Q: The target is an SMI1/KNR4 family protein from Ruminococcus: MFIPEIPNNSLTDEITQIVELSKKLEDEGYYFDYDPPATEEELSSWEKEHSITIPESIKDWLRFSGYSNICNELAIIKGVKAFKIDCELVPDEMVIIGEVIGDGQFIGFSKENGEIMWEDHGEVTRLKSFDIFLKDTVIRMLQDS

The starting minibinder is: SSNLSPEEKLRLVLQKAIEITAKKIARLESLLAKAIATEGANSKKARIIRGYIAILEEKYESLVKELQ

This is the structural model for those sequences.
């Protein structure tokens, strides 16, 4: 399994825990796929093209891996080319950056205020930053696998 | 375990993928039942959930065939 270099940023602790869990669970037959980091040019070009600011905590994840499939689609965090705007299945403000559990739950952010948004079949949870999603959902679910 | 041959590792990966896919289907079936009860069998939410179930059922069948 390829694992990118762990950056020194706001998500270092969460990324480190996810990487260690990834190594352990991959030995048990779980699937993980981490692409190389997104470049700063890719991030800034997307922001300029759409006139939308990506929350820094999401950019900090993309600086680790530009596309991630974590534990058989438990979490998919997509690269900027695959971000979805104006999807009718979620609130209008929501930019979809990924999927959770692979059952039609979406993770993303508000283009209006930068809050993290987790949409589960009509129910929306708002989080202040992406580390909360990683800690309270991704890491917790990996520990319970 | 970590000392598996490539063939044994592939079978383990397929078995885990089958198990996980079945769990996702079971969760979606529960969500479908709730959507039918609250919004109706022909609701947009119910149709979307059925679409996810169909995709996962196809994946499940493909994984089982590959494990053979």
């Amino acid at each position: 399994m390829f694992i990118p270099e762990i950056p020194n940023n706001s998500l270092t602790d969460e990324i480190t825990q996810i990487v260690e869990l990834s190594k352990k669970l991959e030995d048990e037959g779980y699937y993980f796929d981490y692409d190389p980091p997104a470049t700063e040019e890719e991030l800034s070009s997307w922001e300029k093209e759409h006139s939308i600011t990506i929350p820094e905590s999401i950019k900090d994840w993309l600086r680790f891996s530009g596309y991630s499939n974590i534990c058989n689609e438990l979490a998919i965090i997509k690269g900027v080319k695959a971000f979805k705007i104006d999807c009718e299945l979620v609130p209008d403000e929501m930019v979809i950056i990924g999927e959770v559990i692979g059952d039609g739950q979406f993770i993303g952010f508000s283009k209006e205020n930068g809050e993290i948004m987790w949409e589960d079949h009509g129910e929306v949870t708002r989080l202040k930053s992406f580390d909360i999603f990683l800690k309270d959902t991704v890491i917790r679910m990996l520990q319970d696998s | 375990s970590s000392n598996l041959s490539p063939e044994e590792k592939l079978r383990l990966v397929l078995q885990k993928a089958i198990e996980i896919t079945a769990k996702k289907i079971a969760r979606l079936e529960s969500l479908l039942a709730k959507a039918i009860a609250t919004e109706g069998a022909n609701s947009k939410k119910a149709r979307i959930i059925r679409g996810y179930i169909a995709i996962l059922e196809e994946k499940y069948e493909s994984l089982v065939k590959e494990l053979q």

A: All structures and outcomes here come from computer prediction, and real binding may differ.

Q: What does V13T/K45G do to the binder? V13 rests on target G29, and K45 lies against target H121, hydrogen-bonding to its backbone.

A: It is predicted to impair binding, and no reliable pose emerges. Threonine brings polarity to a nonpolar contact, while glycine removes a side chain and may loosen the second helix.

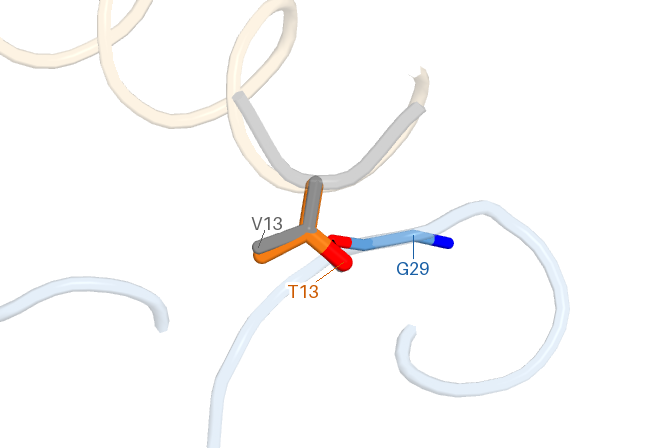
Binder swap V13T beside target G29, with the old side chain gray, the new one orange and target residues blue. In every panel, a dashed line is a polar contact in that particular model; only those that persist from model to model count as bonds in the text.

Q: What about V13A/K44P? V13 covers target G29, while K44 only grazes target E88.

A: This design scores below the start, with its placement uncertain. Alanine may be too short to cover G29, and proline tends to disrupt helices.

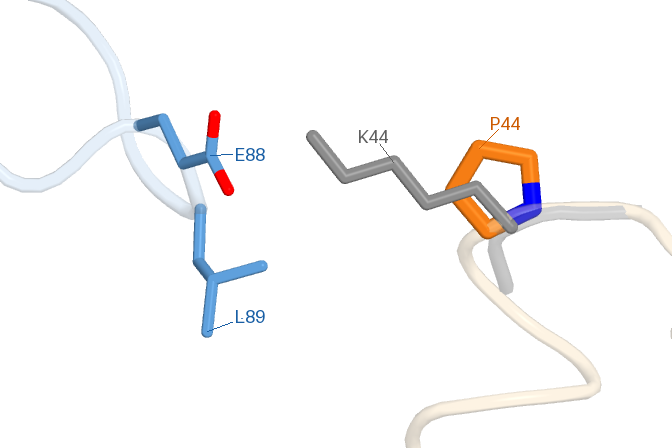
K44P near target E88 and L89, overlaid on the earlier pose.

Q: And L31V/K44D? L31 brushes target D103 and H121, and K44 brushes target E88.

A: Binding is predicted to suffer, and the pose is unresolved. Such light contacts explain little, though valine suits helices less than leucine, and aspartate could repel E88.

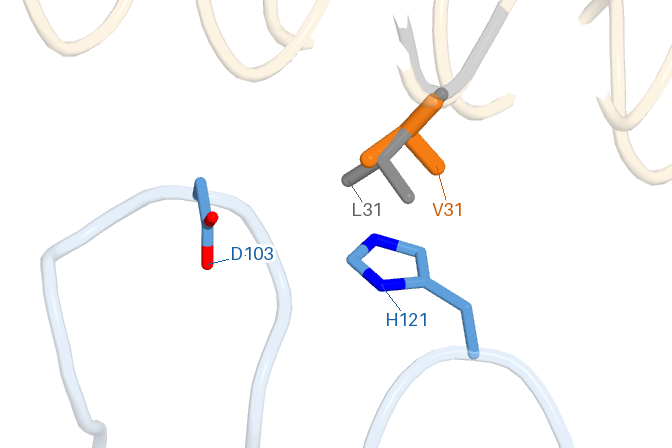
L31V near target D103 and H121, overlaid on the earlier pose.

Q: How does L12F/I49Y fare? L12 sits against target E28 and G29, and I49 against target H121.

A: It scores below the start and finds no dependable pose. Either aromatic ring may be too bulky for its site.

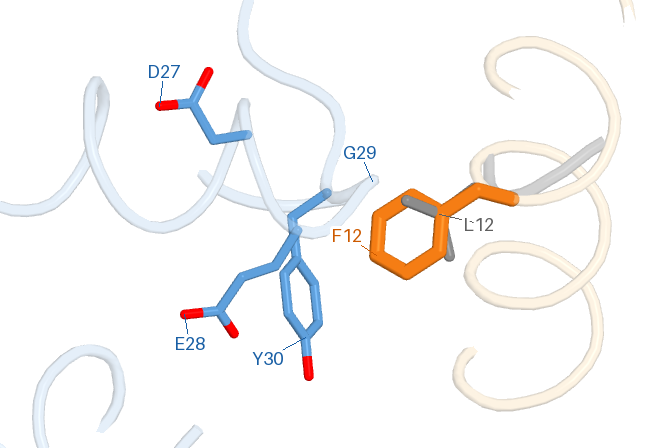
L12F beside target E28 and G29, overlaid on the earlier pose.

Q: What about K16A/L28H? K16 lies across target G29 and Y30, and L28 meets target D103.

A: The pair is predicted to impair binding, leaving the docking unclear. Alanine probably gives up lysine's reach over Y30, and histidine may pack less well than leucine.

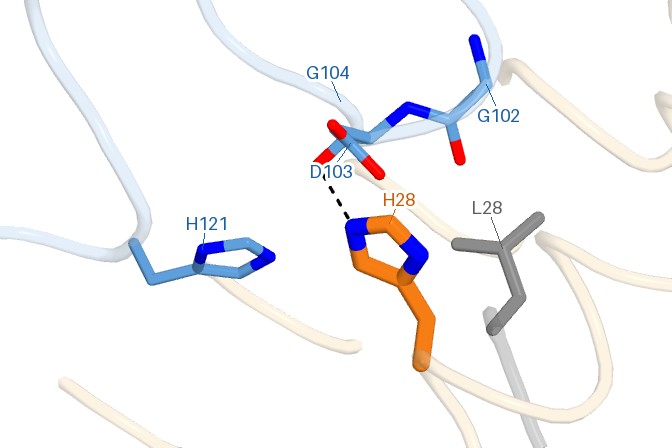
L28H near target D103 and H121.

Q: And K16R/K59E? K16 covers target G29 and Y30, while K59 forms a salt bridge with target E73.

A: This design scores above the start and becomes the running best. R16 keeps lysine's packing and adds a hydrogen bond to the backbone of target E28. E59 has no lasting partner, and binder K45 and I48 stop packing against target H121 and L89, respectively. Arginine's longer reach and extra hydrogen-bond donors may outweigh those losses, though neither swap is tested alone.

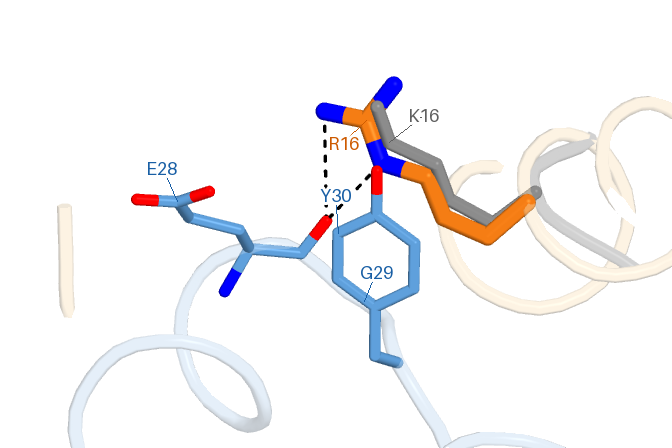
K16R beside target E28, G29 and Y30.

Q: What does V13D/K24Q do? V13 touches target G29. K24 hydrogen-bonds to the backbone of target N72, pairs with E73 and leans on I101.

A: It scores far below the running best, with no trustworthy pose. Aspartate puts a negative charge near the target's acidic E26–E28 stretch, and glutamine lacks lysine's charge and length. Both could contribute.

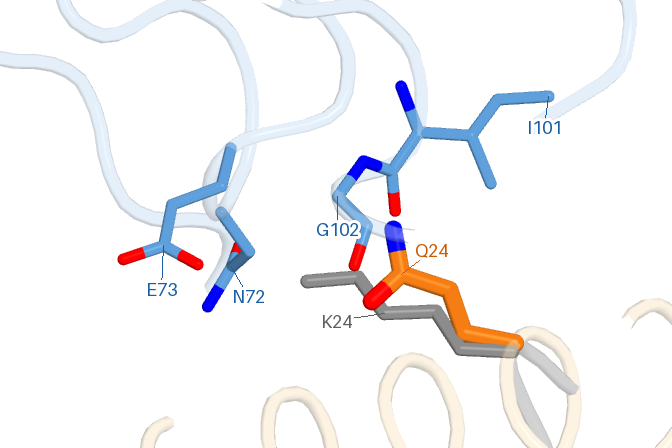
K24Q near target N72, E73 and I101, overlaid on the earlier pose.

Q: How about L12E/A17L/K24Y? L12 contacts target E28 and G29, A17 skims target N72, and K24 engages target N72, E73 and I101.

A: Together they are predicted to impair binding sharply, and the binder cannot be placed with confidence. Glutamate may repel E28, leucine may crowd N72, and tyrosine is a poor match for lysine's flexible, charged arm.

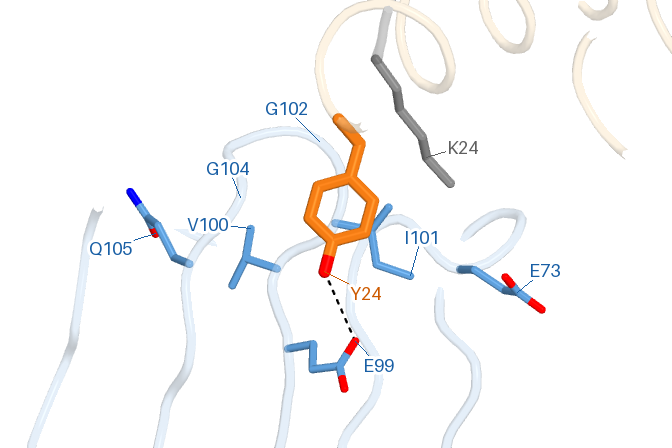
K24Y near target E73, I101 and G102.

Q: And K9Q/K24Q? K9 has a salt bridge and a backbone hydrogen bond with target E26, while K24 reaches target N72, E73 and I101.

A: The design scores well below the running best and lacks a reliable pose. Both swaps remove a positive charge facing a target glutamate, plausibly weakening the attraction.

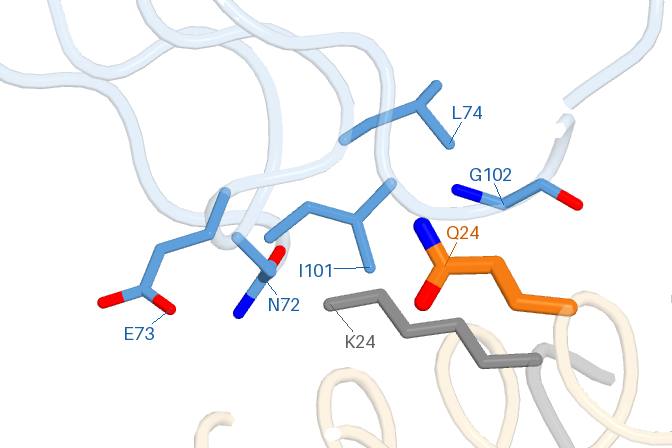
K24Q beside target N72, E73 and I101.

Q: What about V13A/R16K/A54E? V13 rests on target G29, R16 bonds to target E28's backbone and covers G29 and Y30, and A54 has no regular partner.

A: These swaps are predicted to impair binding, with the pose in doubt. Shortening both 13 and 16 may loosen the hold around G29, though A54E could also matter.

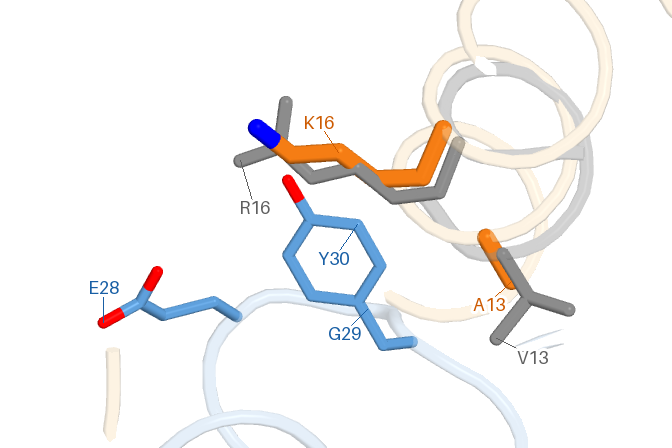
R16K and V13A near target E28, G29 and Y30.

Q: And A17T/K24E/Y52H? A17 is just within reach of target N72, K24 engages target N72, E73 and I101, and Y52 lies on target D103 and G104.

A: It scores below the running best, without a settled pose. Glutamate at 24 would face the like charge of E73, and histidine offers less packing surface than tyrosine. Threonine's share is unclear.

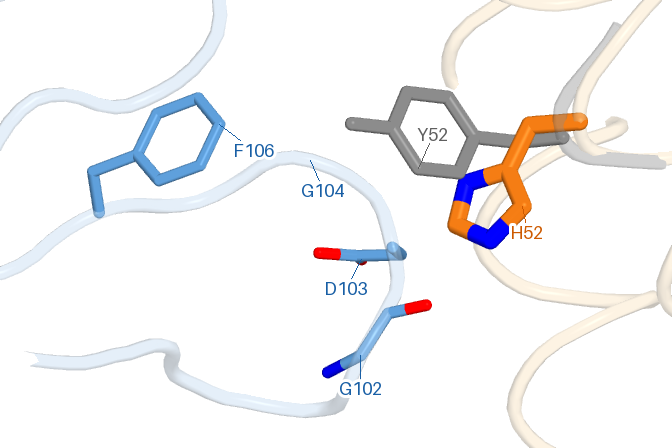
Y52H near target D103 and G104, overlaid on the earlier pose.

Q: What does K9R/K34E do? K9 holds target E26 by its side chain and backbone, while K34 makes no consistent contact.

A: It is predicted to improve binding and becomes the running best. R9 keeps the E26 interactions and also hydrogen-bonds to the backbone of target D27. E34 finds no steady partner, while binder K45 packs against target H121 again. Arginine's broad tip bridging neighboring backbone oxygens is a plausible cause, though the swaps come together.

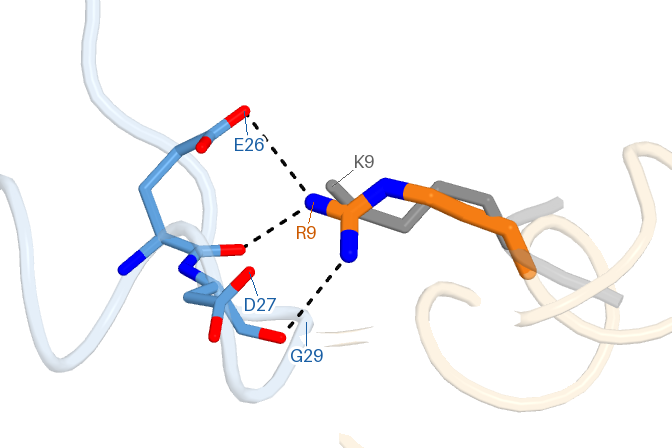
K9R beside target E26, D27 and G29.

Q: How does L12I/A17V fare? L12 lies against target E28 and G29, and A17 hardly reaches target N72.

A: It scores far below the running best, and its docking is uncertain. Both new side chains stay nonpolar but branch next to the backbone, which may spoil the first helix's close fit.

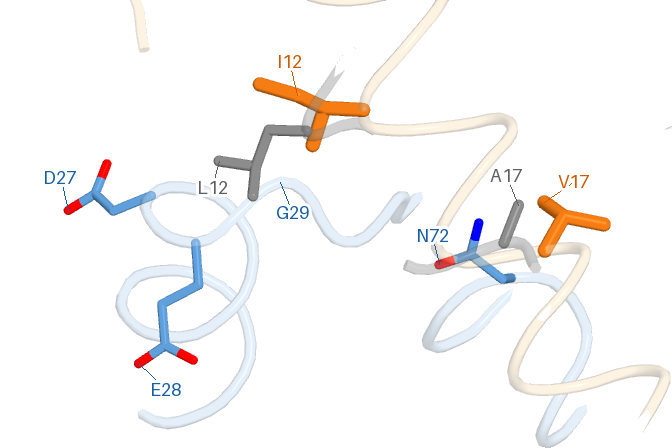
L12I and A17V near target E28, G29 and N72.

Q: What about R9N/I49L/L56T? R9 grips target E26 and D27, while I49 and L56 lightly touch target H121 and G102, respectively.

A: They are predicted to impair binding greatly, and no convincing pose appears. Short, neutral asparagine probably cannot replace arginine, though the other swaps may disturb the binder's own packing.

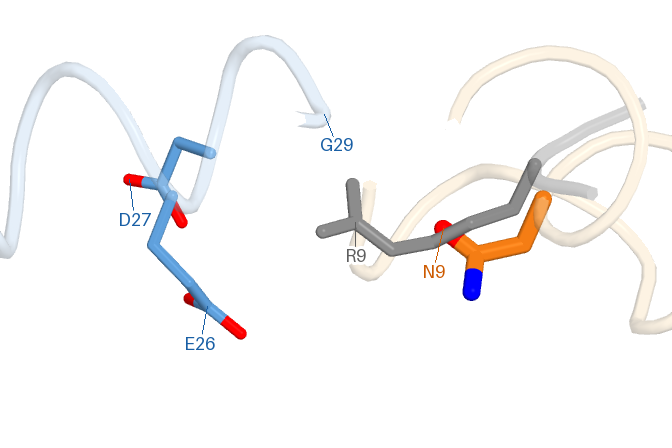
R9N near target E26, D27 and G29.

Q: And S1A/V13S/K24G? S1 rests on target D27 and V13 on target G29. K24 now hydrogen-bonds to the backbones of target N72 and I101, and packs against the latter.

A: This design falls far below the running best in score, with no dependable placement. Glycine removes the whole arm at 24, and serine is small and polar for covering G29, so either may outweigh S1A.

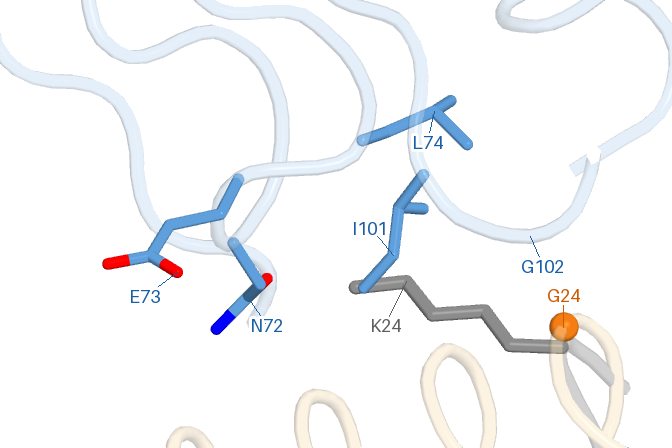
K24G near target N72, L74 and I101.

Q: What does L28A/I49E do? L28 packs against target D103, and I49 skims target H121.

A: It is predicted to impair binding substantially. E49 packs against H121 and hydrogen-bonds to it, binder E19 bonds to target Y30, and binder I20 reaches target L74. However, A28 loses contact, binder R27 loses its salt bridge to D103, and binder Y52 leaves target G104. The new contacts apparently fail to offset a looser fit along that stretch.

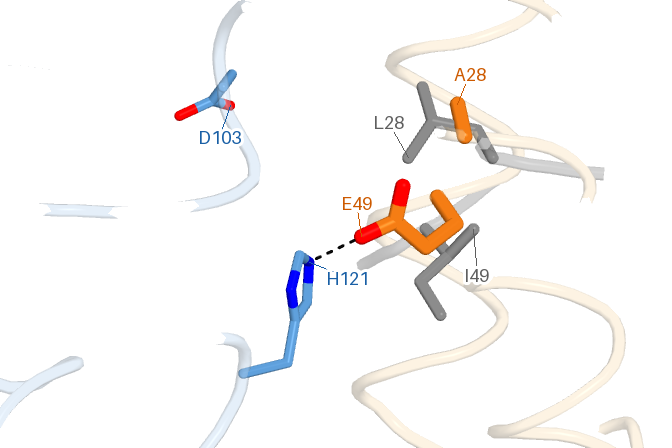
I49E and L28A near target D103 and H121.

Q: How about V13M/R27G/E61D? V13 sits on target G29, R27 forms salt bridges with target D103 and D120, and E61 has no steady contact.

A: This design scores far above the running best and replaces it. The pose shifts. M13 still covers G29, G27 lightly touches target I101, G102 and G104, and D61 stays free. Binder E19 gains packing and a hydrogen bond with target Y30, and binder I20 reaches target L74. Lost are binder R9's salt bridge to E26, L28's packing on D103 and K45's bond to H121. Removing bulky arginine may let the helix settle closer, and methionine may cover G29 better, but no design separates these effects.

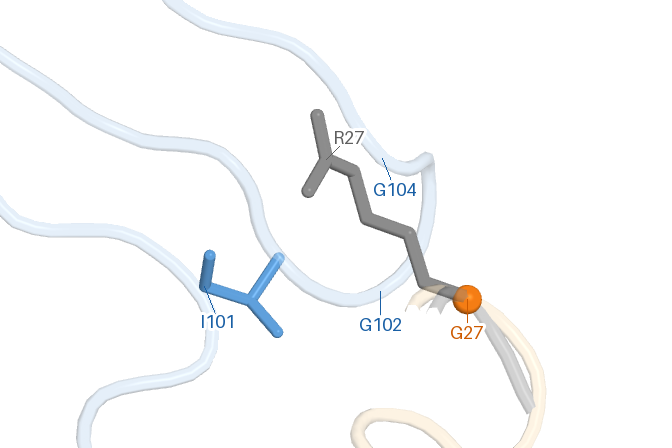
R27G near target I101, G102 and G104, with the old binder overlaid on the new pose.

Q: Which design is best overall?

A: That last one, which carries K9R/V13M/K16R/R27G/K34E/K59E/E61D and scores far above the start, with a confidently predicted interface: SSNLSPEERLRLMLQRAIEITAKKIAGLESLLAEAIATEGANSKKARIIRGYIAILEEEYDSLVKELQ

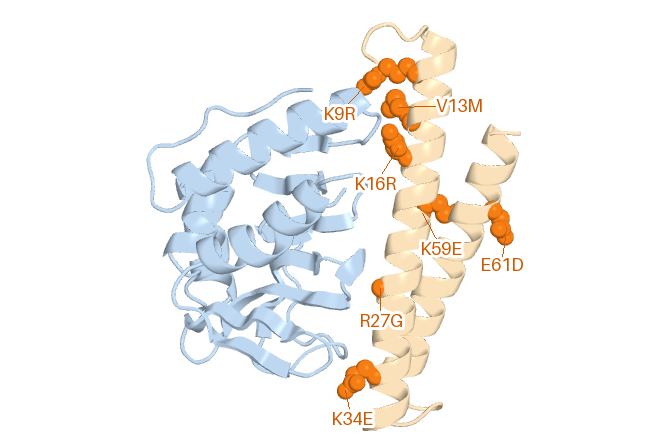
The final complex, target pale blue and binder pale orange, with side chains changed from the start as orange spheres.

Q: What does this target want from a binder?

A: The predictions favor arginines at binder 9 and 16, bonding to the backbone of target E26–E28, and nonpolar L12 and M13 over target G29. Binder E19 and I20 meet target Y30, with I20 also reaching N72 and L74. Lysine suits 24, bonding to target N72's backbone and packing against L74 and I101. Glycine at 27, with L28 against target I101, accompanies the best fit.

Further along, binder S30, L31 and E34 surround target H121, with L31 also on F106, while binder K44, K45, I48 and I49 cover the target's E88–L89 patch.

Because every swap comes in company, the cautions are tentative. The predictions disfavor replacing L12 or K24, enlarging A17, putting small or polar residues at 13, and putting short, neutral ones at 9 or 16. They also suggest that side-chain salt bridges can be given up when backbone hydrogen bonds and close packing hold the interface.